Mutations in a nanobody directed at a MoaD/ThiS family protein

Target, a MoaD/ThiS family protein from Candidatus Abyssubacteria: MEFPLYGQSAGSPVKDSNDMPNVKVRYLGAFADSVPSKEETCSFTARSLGALLDQLLERNGERFRSLMINPETGNLRSGTTLLVNGQRRDLDHELSDGDEITLLTPVAGGNTS

Starting nanobody (VHH): QVKLEESGGGLVQAGGSLRLSCAASGRTYSILYMGWFRQTPGKERELVAAINLNDGRTHYADSVKGRFTISRDNAKSTVYLQMNSLKPEDTAVYYCAARGYFSRKTYWGPGTQVTVSS

Predicted structure:
Amino acid sequence: MEFPLYGQSAGSPVKDSNDMPNVKVRYLGAFADSVPSKEETCSFTARSLGALLDQLLERNGERFRSLMINPETGNLRSGTTLLVNGQRRDLDHELSDGDEITLLTPVAGGNTS
Amino acid sequence: QVKLEESGGGLVQAGGSLRLSCAASGRTYSILYMGWFRQTPGKERELVAAINLNDGRTHYADSVKGRFTISRDNAKSTVYLQMNSLKPEDTAVYYCAARGYFSRKTYWGPGTQVTVSS
């Protein structure tokens, strides 16, 4: 285990690619107000949904970051919706060229129990 | 892309001290964890110390607790490993490592040799 806070190891060299896969990112809810454009095309070198989100943290400003990250845990804020081609996916999901990623902030009203 | 560069390694007598530094550059706003691993020939890398850059929580391997301290420079994307009371068994290549908020990919530095002589 390389970092104990996650319990997962997986040190890998950065891979070079002759193809730069592109995805379309849609920002909904409060995310839309934290970015210059509600839709953009992003290219990336690492293919996981998690790697894309890290890239988006780097590209966008502090308001976007504060909507994405729970400051107490460093994790994605609870209730954030991540869709790939309209379907919920986890952070390990592998992206393909042409995928459409949707980011939506939590909806008021939350879960009921 | 994150690039990590270690410094501060070298030769030191048992009981001595060294301070390692690791500077991160590139896509540093996406980095949540930084830490130090070490490796001796023929063995796997082992975690030495880690720090959560968001809240400052630290973790240490049992073999270094009380002797090593990891810290960060709040103004820069740099972490330090203060190594006190060094022992010959601390001799290894020390690697800086970083990990993002959401990616499981670990970024590695090229490593710096620490040699502790008796």

The site comprised the target's helical Gly50–Glu58 segment, the neighboring Arg65–Leu76 stretch, Leu91, Asp92 and the N-terminal residues around Phe3. The nanobody approached the helical face through CDR1 and CDR3, while the target's N terminus lay across its CDRs and framework. All structures and binding outcomes here came from computational prediction, with no experimental measurement. Residues were numbered sequentially along each chain, without an antibody numbering scheme. Each design was made from, and compared with, the best sequence at that point, termed the template.

Design 1. Y101F was predicted to bind far worse than the starting template. The binder's CDR3 Tyr101 had rested against target Leu57, Ile69 and Gly74, with a backbone hydrogen bond to Asp54. The mutant could not be placed reliably. Phenylalanine lacks only the hydroxyl, so that group appeared important, although the contacts did not reveal why.

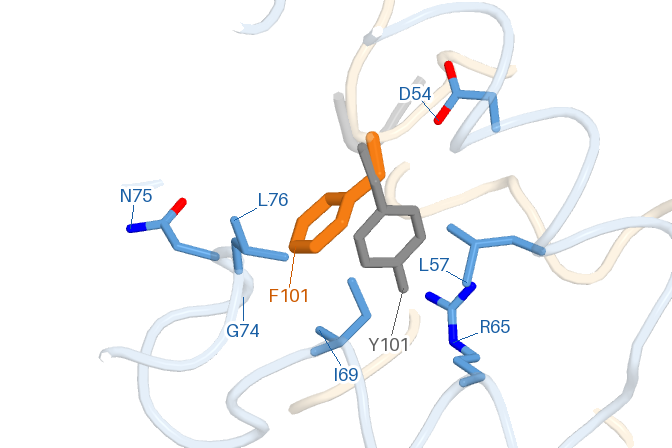
Y101F near target Asp54, Leu57, Ile69 and Gly74, with the old side chain in gray, the new in orange and target residues in blue. Each close-up shows one of several predicted models, with close polar atoms joined by dashes; the description keeps to bonds found in a majority of the models.

Design 2. Y29F, L32D and Y101L together were predicted to diminish binding. In CDR1, Tyr29 had lain against target Glu58 and hydrogen-bonded through its backbone to Glu58 and Arg65, while binder Leu32 had grazed target Tyr6 and Gly74. No dependable complex emerged, leaving unexplained why this design suffered less than Y101F despite losing the whole aromatic ring at position 101.

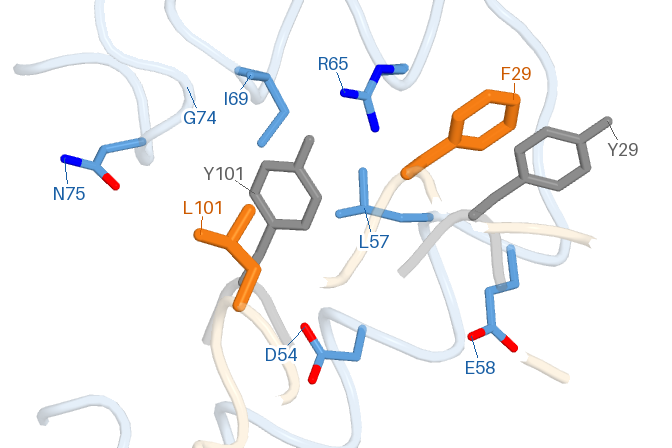
Y101L and Y29F with target Asp54, Leu57, Glu58 and Arg65.

Design 3. S30H, N52Y and R99P were strongly disfavored by the calculation. Binder Ser30 had contacted target Asp54 and Glu58, and binder Arg99 target Phe3 and Tyr6; CDR2 Asn52 had no consistent partner. The new arrangement was uncertain. Crowding by histidine or a proline-constrained CDR3 backbone could have contributed, but the mutations were not separated.

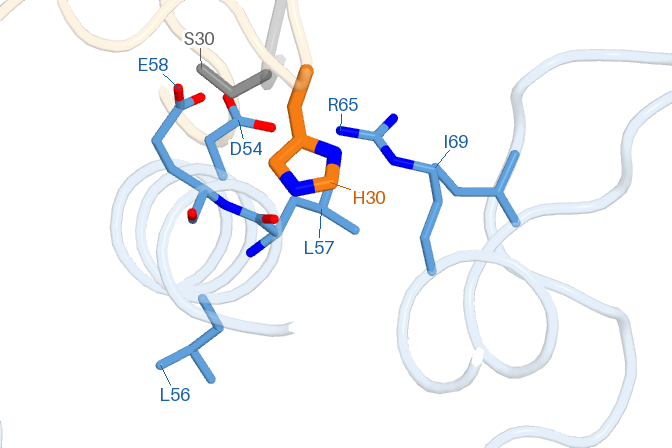
S30H superimposed on the template complex, near target Asp54, Leu57 and Glu58.

Design 4. G35P was predicted to be severely damaging. Binder Gly35, at the end of CDR1, had been in marginal contact with target Phe3, and the mutant had no well-defined binding mode. Proline adds bulk and removes a backbone hydrogen-bond donor, so it may have obstructed the target's ring or distorted the nanobody's strand.

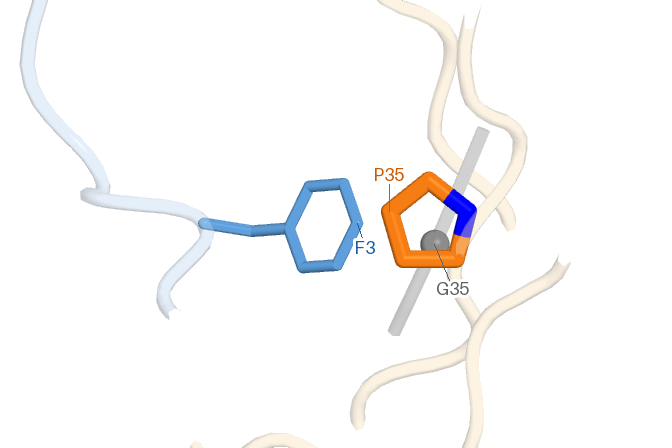
G35P beside target Phe3.

Design 5. With F102R and K105F, the nanobody was predicted to bind far worse. CDR3 Phe102 had occupied a largely hydrophobic pocket lined by target Gly50, Leu53, Asp54, Leu57, Met68, Ile69, Leu76 and Leu91, whereas binder Lys105 had no persistent contact. The mutant's placement was unreliable. Burying arginine's charge was the likelier problem, though neither mutation was isolated.

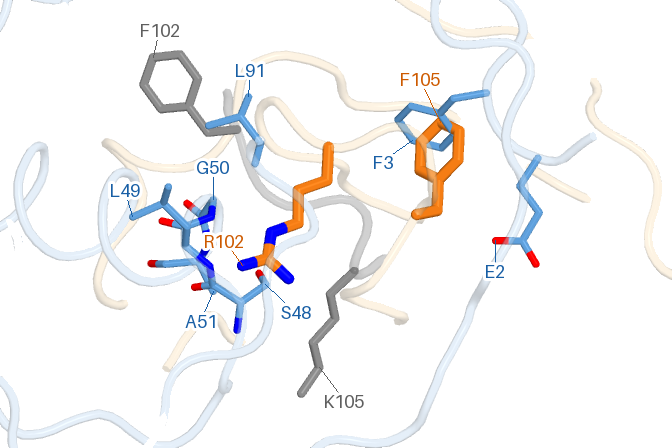
F102R and K105F superimposed on the template complex, with target Phe3, Gly50, Ala51 and Leu91.

Design 6. The calculation strongly disfavored Y29H with S30K. Both original CDR1 residues had formed backbone hydrogen bonds to target Glu58, and no trustworthy geometry was obtained for their replacements. Lysine might seem suited to this acidic surface, but its length may have prevented the loop's close approach; histidine could also have contributed.

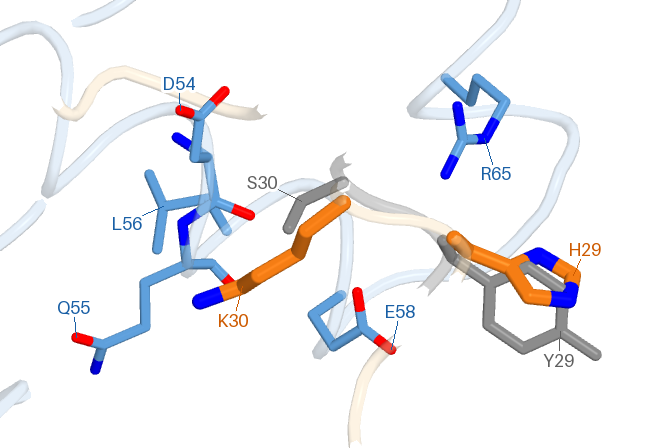
Y29H and S30K superimposed on the template complex, near target Asp54, Glu58 and Arg65.

Design 7. T106V was predicted to boost binding and was carried into the new template. CDR3 Thr106 had only brushed target Phe3 and Gly11, whereas valine settled against target Leu5. The nanobody shifted, and its Tyr33 gained contact with target Glu2. Exchanging a hydroxyl for a methyl group preserved the branched shape and probably suited the nonpolar leucine better.

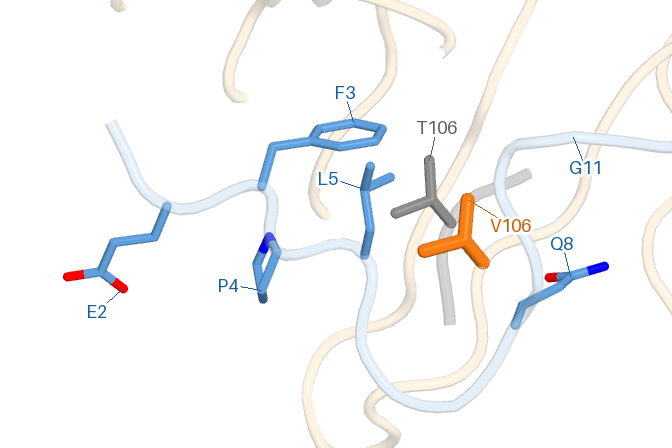
T106V with target Phe3, Leu5 and Gly11.

Design 8. G35K, R104T and K105Y were predicted to diminish binding sharply. In the template, CDR3 Arg104 had contacted target Tyr6 and formed a salt bridge with Asp92, while binder Lys105 had skimmed target Ala46. The mutant complex was poorly defined. Loss of the salt bridge, or a long lysine at binder position 35 crowding target Phe3, offered plausible explanations.

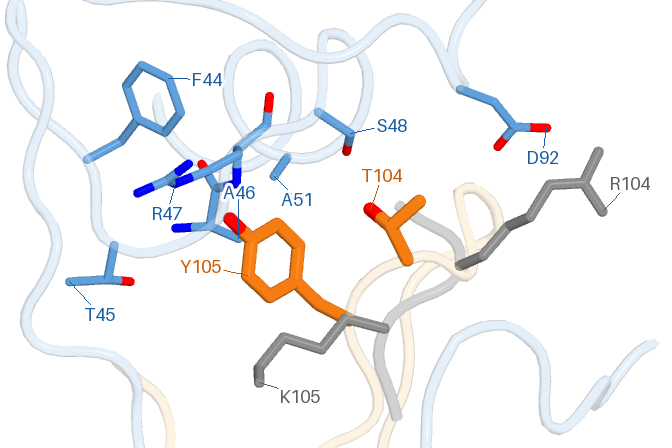
K105Y and R104T superimposed on the template complex, near target Ala46, Ala51 and Asp92.

Design 9. R104G was predicted to bind far worse. Glycine removed the side chain that had reached target Tyr6 and Asp92, and no reliable placement remained. This single mutation suggested that the salt bridge helped hold CDR3 on the target, although added backbone flexibility could also have mattered.

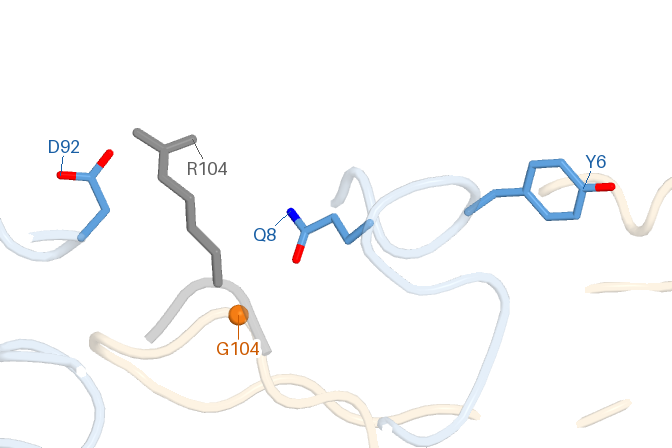
R104G with target Tyr6, Gln8 and Asp92.

Design 10. Y29A with K105Y was favored by the calculation, and both entered the template. Where binder Lys105 had scarcely reached target Ala46, tyrosine lay against and hydrogen-bonded to target Gln8, with backbone-to-backbone bonds to Ser9 and Gly11. The complex shifted, bringing binder Phe37 to target Ser9 and binder His59 to target Phe3 and Leu5. CDR1 loosened: Ala29 kept only a faint contact with target Glu58, and binder Arg27 and Thr28 lost their hydrogen bonds to target Gln55 and Glu58, respectively. The N-terminal gains apparently outweighed these losses.

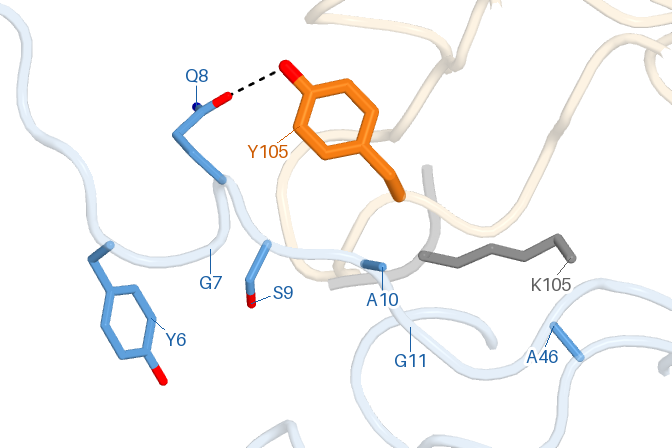
K105Y with target Gln8, Ser9, Gly11 and Ala46.

Design 11. N52Q, G100K and Y105G were together predicted to be advantageous, and all were carried forward. Binder Asn52 had hardly met target Phe3, but glutamine contacted target Met1 and hydrogen-bonded to the Thr73 backbone. Binder Lys100 made fuller contact than glycine with target Asp54, a plausible charge match. Binder Gly105 lost the tyrosine's interactions, and the recent Phe37 and His59 contacts disappeared as the nanobody moved. In exchange, CDR1 regained backbone bonds to target Glu58 and Arg65, and its Ser30 reached target Leu57. No single mutation could be credited.

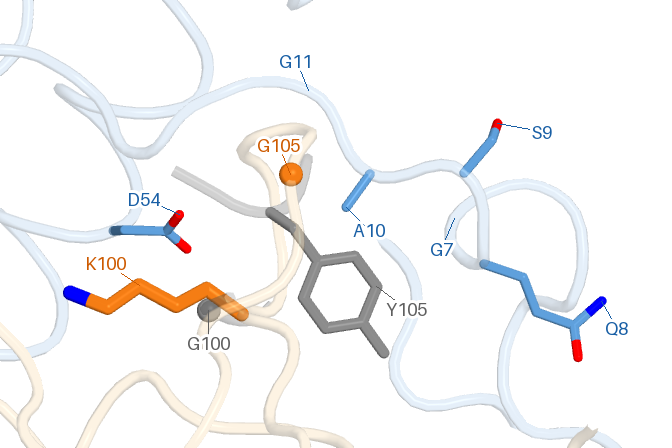
Y105G and G100K with target Gln8, Ser9, Gly11 and Asp54.

Design 12. Y33M was predicted to be tolerated, with binding about unchanged, and the template kept tyrosine. CDR1 Tyr33 had contacted target Glu2 and Phe3; methionine lay along Phe3, Pro4 and Leu5. Binder Phe37 gained target Met1, while binder Leu32 lost target Gly74. A flexible hydrophobic side chain thus seemed an even trade for the ring.

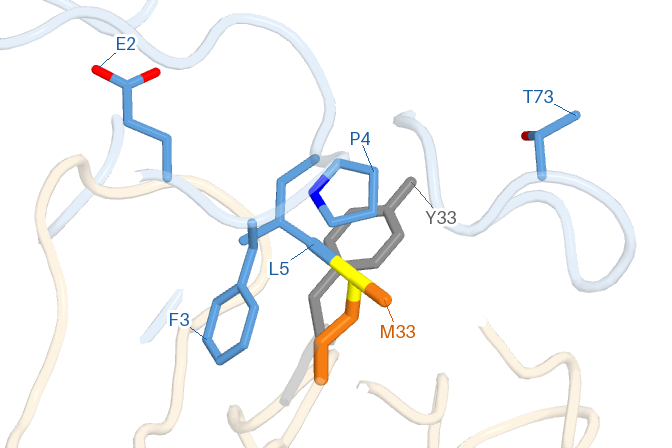
Y33M with target Glu2, Phe3, Pro4 and Leu5.

Design 13. S30K with F102L was predicted to be highly damaging. Binder Leu102 kept its interactions with target Asp54 but none of phenylalanine's other pocket contacts. Binder Lys30 lost serine's hydrogen bonds to target Glu58 and merely grazed Asp92 in a shifted complex, with neighboring CDR1 residues also losing contacts. Either an underfilled pocket or an oversized residue at position 30 could have driven the change.

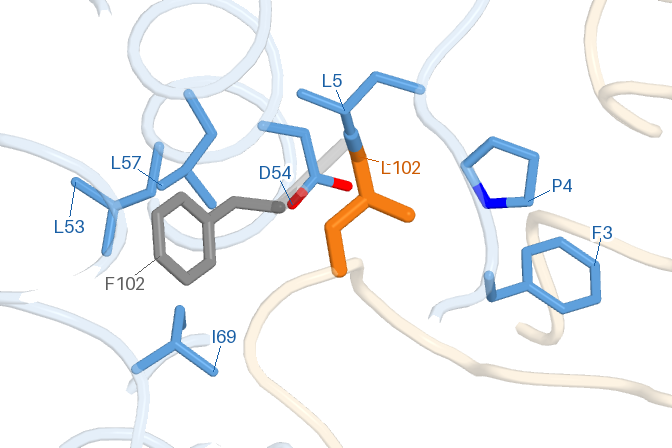
F102L with target Leu53, Asp54, Leu57 and Ile69.

Design 14. The design carrying Q52N and Y101L was predicted to bind far worse. The shorter binder Asn52 no longer reached target Met1 or Thr73, and binder Arg57 lost its hydrogen bond to the target Glu72 backbone. Binder Leu101 retained only target Leu57, giving up Asp54, Ile69 and Gly74. Both mutations plausibly loosened the hold on the same target loop.

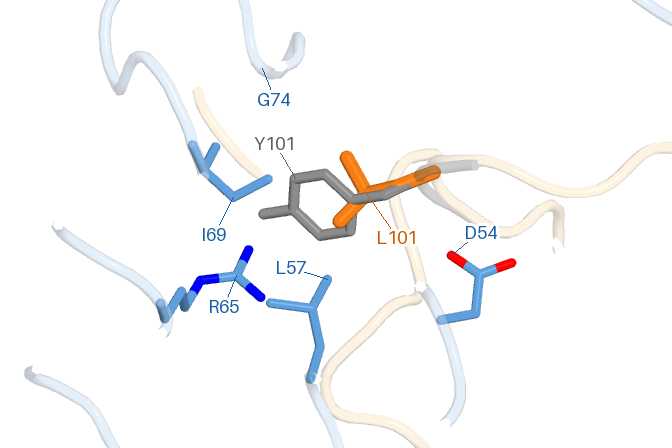
Y101L with target Asp54, Leu57, Ile69 and Gly74.

Design 15. S30L and G35E were heavily disfavored by the calculation. Binder Ser30 had fitted against target Asp54, Leu57 and Glu58, hydrogen-bonding to the last through both backbone and side chain. Leucine lacks that hydroxyl, and glutamate at position 35 would put bulk and charge beside target Phe3. Both explanations remained tentative because the mutant's position was unresolved.

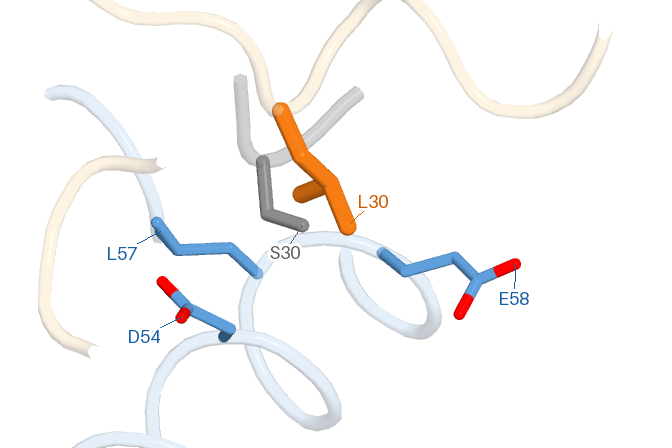
S30L with target Asp54, Leu57 and Glu58.

Design 16. R99Q with K100T was predicted to diminish binding greatly. Binder Gln99 exchanged arginine's contacts with target Phe3 and Pro4 for contact with Leu5 and a hydrogen bond to its backbone. Binder Thr100 stayed against target Asp54 and added a hydrogen bond, but binder Ser30 lost its bonds to target Glu58 and its Leu57 contact. The new bonds apparently could not offset these losses or the removal of positive charge near an acidic surface.

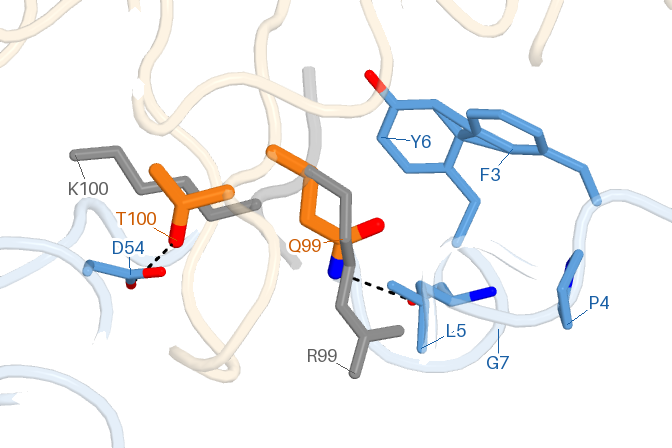
R99Q and K100T with target Phe3, Pro4, Leu5 and Asp54.

Design 17. The calculation strongly disfavored Y101R with S103N. Binder Arg101 kept target Ile69 and Gly74 and hydrogen-bonded to the latter's backbone, but lost Leu57 and Asp54. Binder Asn103 retained target Ala51 and the backbone bond to Asp54, without serine's side-chain bond. CDR1 contacts also thinned, and binder Phe102 lost target Met68, suggesting that its original neighbors had helped seat it.

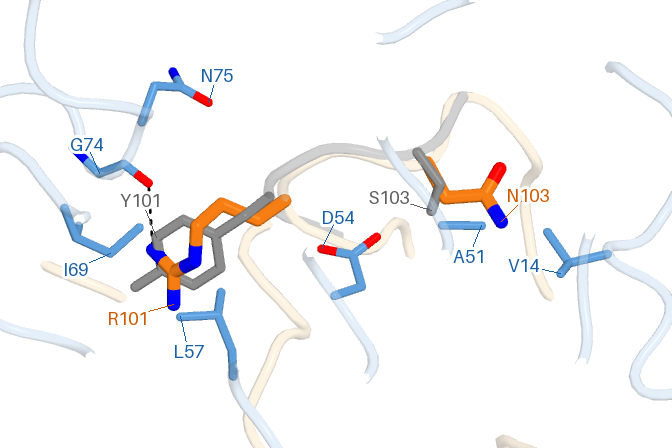
Y101R and S103N with target Ala51, Asp54, Ile69 and Gly74.

Design 18. F102S was predicted to be severely damaging. Phenylalanine had filled the pocket around target Leu53, Leu57, Ile69 and Leu76, and the serine mutant yielded no credible complex. A small polar side chain presumably left that pocket vacant. This mutation isolated the importance of position 102, which designs 5 and 13 had only suggested.

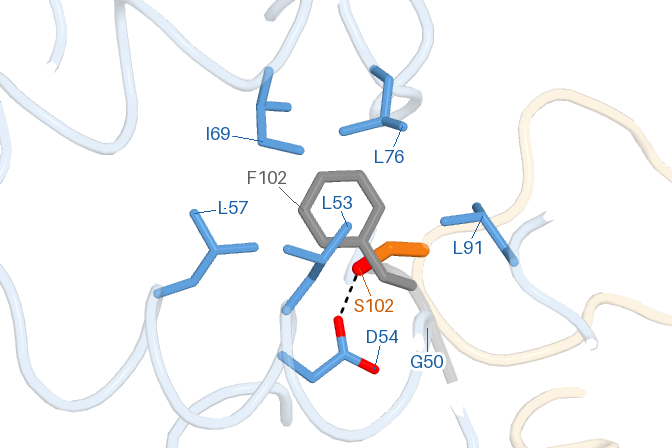
F102S with target Leu53, Leu57, Ile69, Leu76 and Leu91.

Design 11 was the best overall. It differed from the start by Y29A, N52Q, G100K, K105G and T106V, and was predicted to bind far better, with a confidently modelled interface.

Final nanobody: QVKLEESGGGLVQAGGSLRLSCAASGRTASILYMGWFRQTPGKERELVAAIQLNDGRTHYADSVKGRFTISRDNAKSTVYLQMNSLKPEDTAVYYCAARKYFSRGVYWGPGTQVTVSS

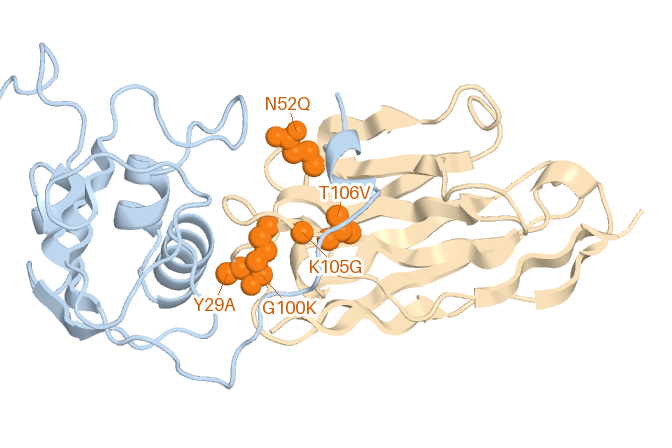
The final complex, with the target in pale blue, the nanobody in pale orange and side chains differing from the start as orange spheres.

The predictions favored a binder centered on CDR3: Phe102 in the target's hydrophobic pocket, Tyr101 with its hydroxyl retained beside target Leu57 and Ile69, and Arg104 paired with target Asp92. Evidence from combined mutations also favored small hydrogen-bonding serines at binder positions 30 and 103, facing target Glu58 and Asp54, along with basic residues at 99 and 100 and glutamine at 52. Along the target's N terminus, nonpolar contact was favored, with valine preferred to threonine at binder position 106 and tyrosine or methionine accepted at 33. Binder positions 29 and 105 could accommodate small residues.

The predictions disfavored replacing binder Gly35 beside target Phe3, shrinking or charging the CDR3 aromatics, and removing the salt bridge. Every design that enlarged binder Ser30 was also disfavored, though always alongside other mutations. New hydrogen bonds alone did not ensure better predicted binding when established contacts were lost.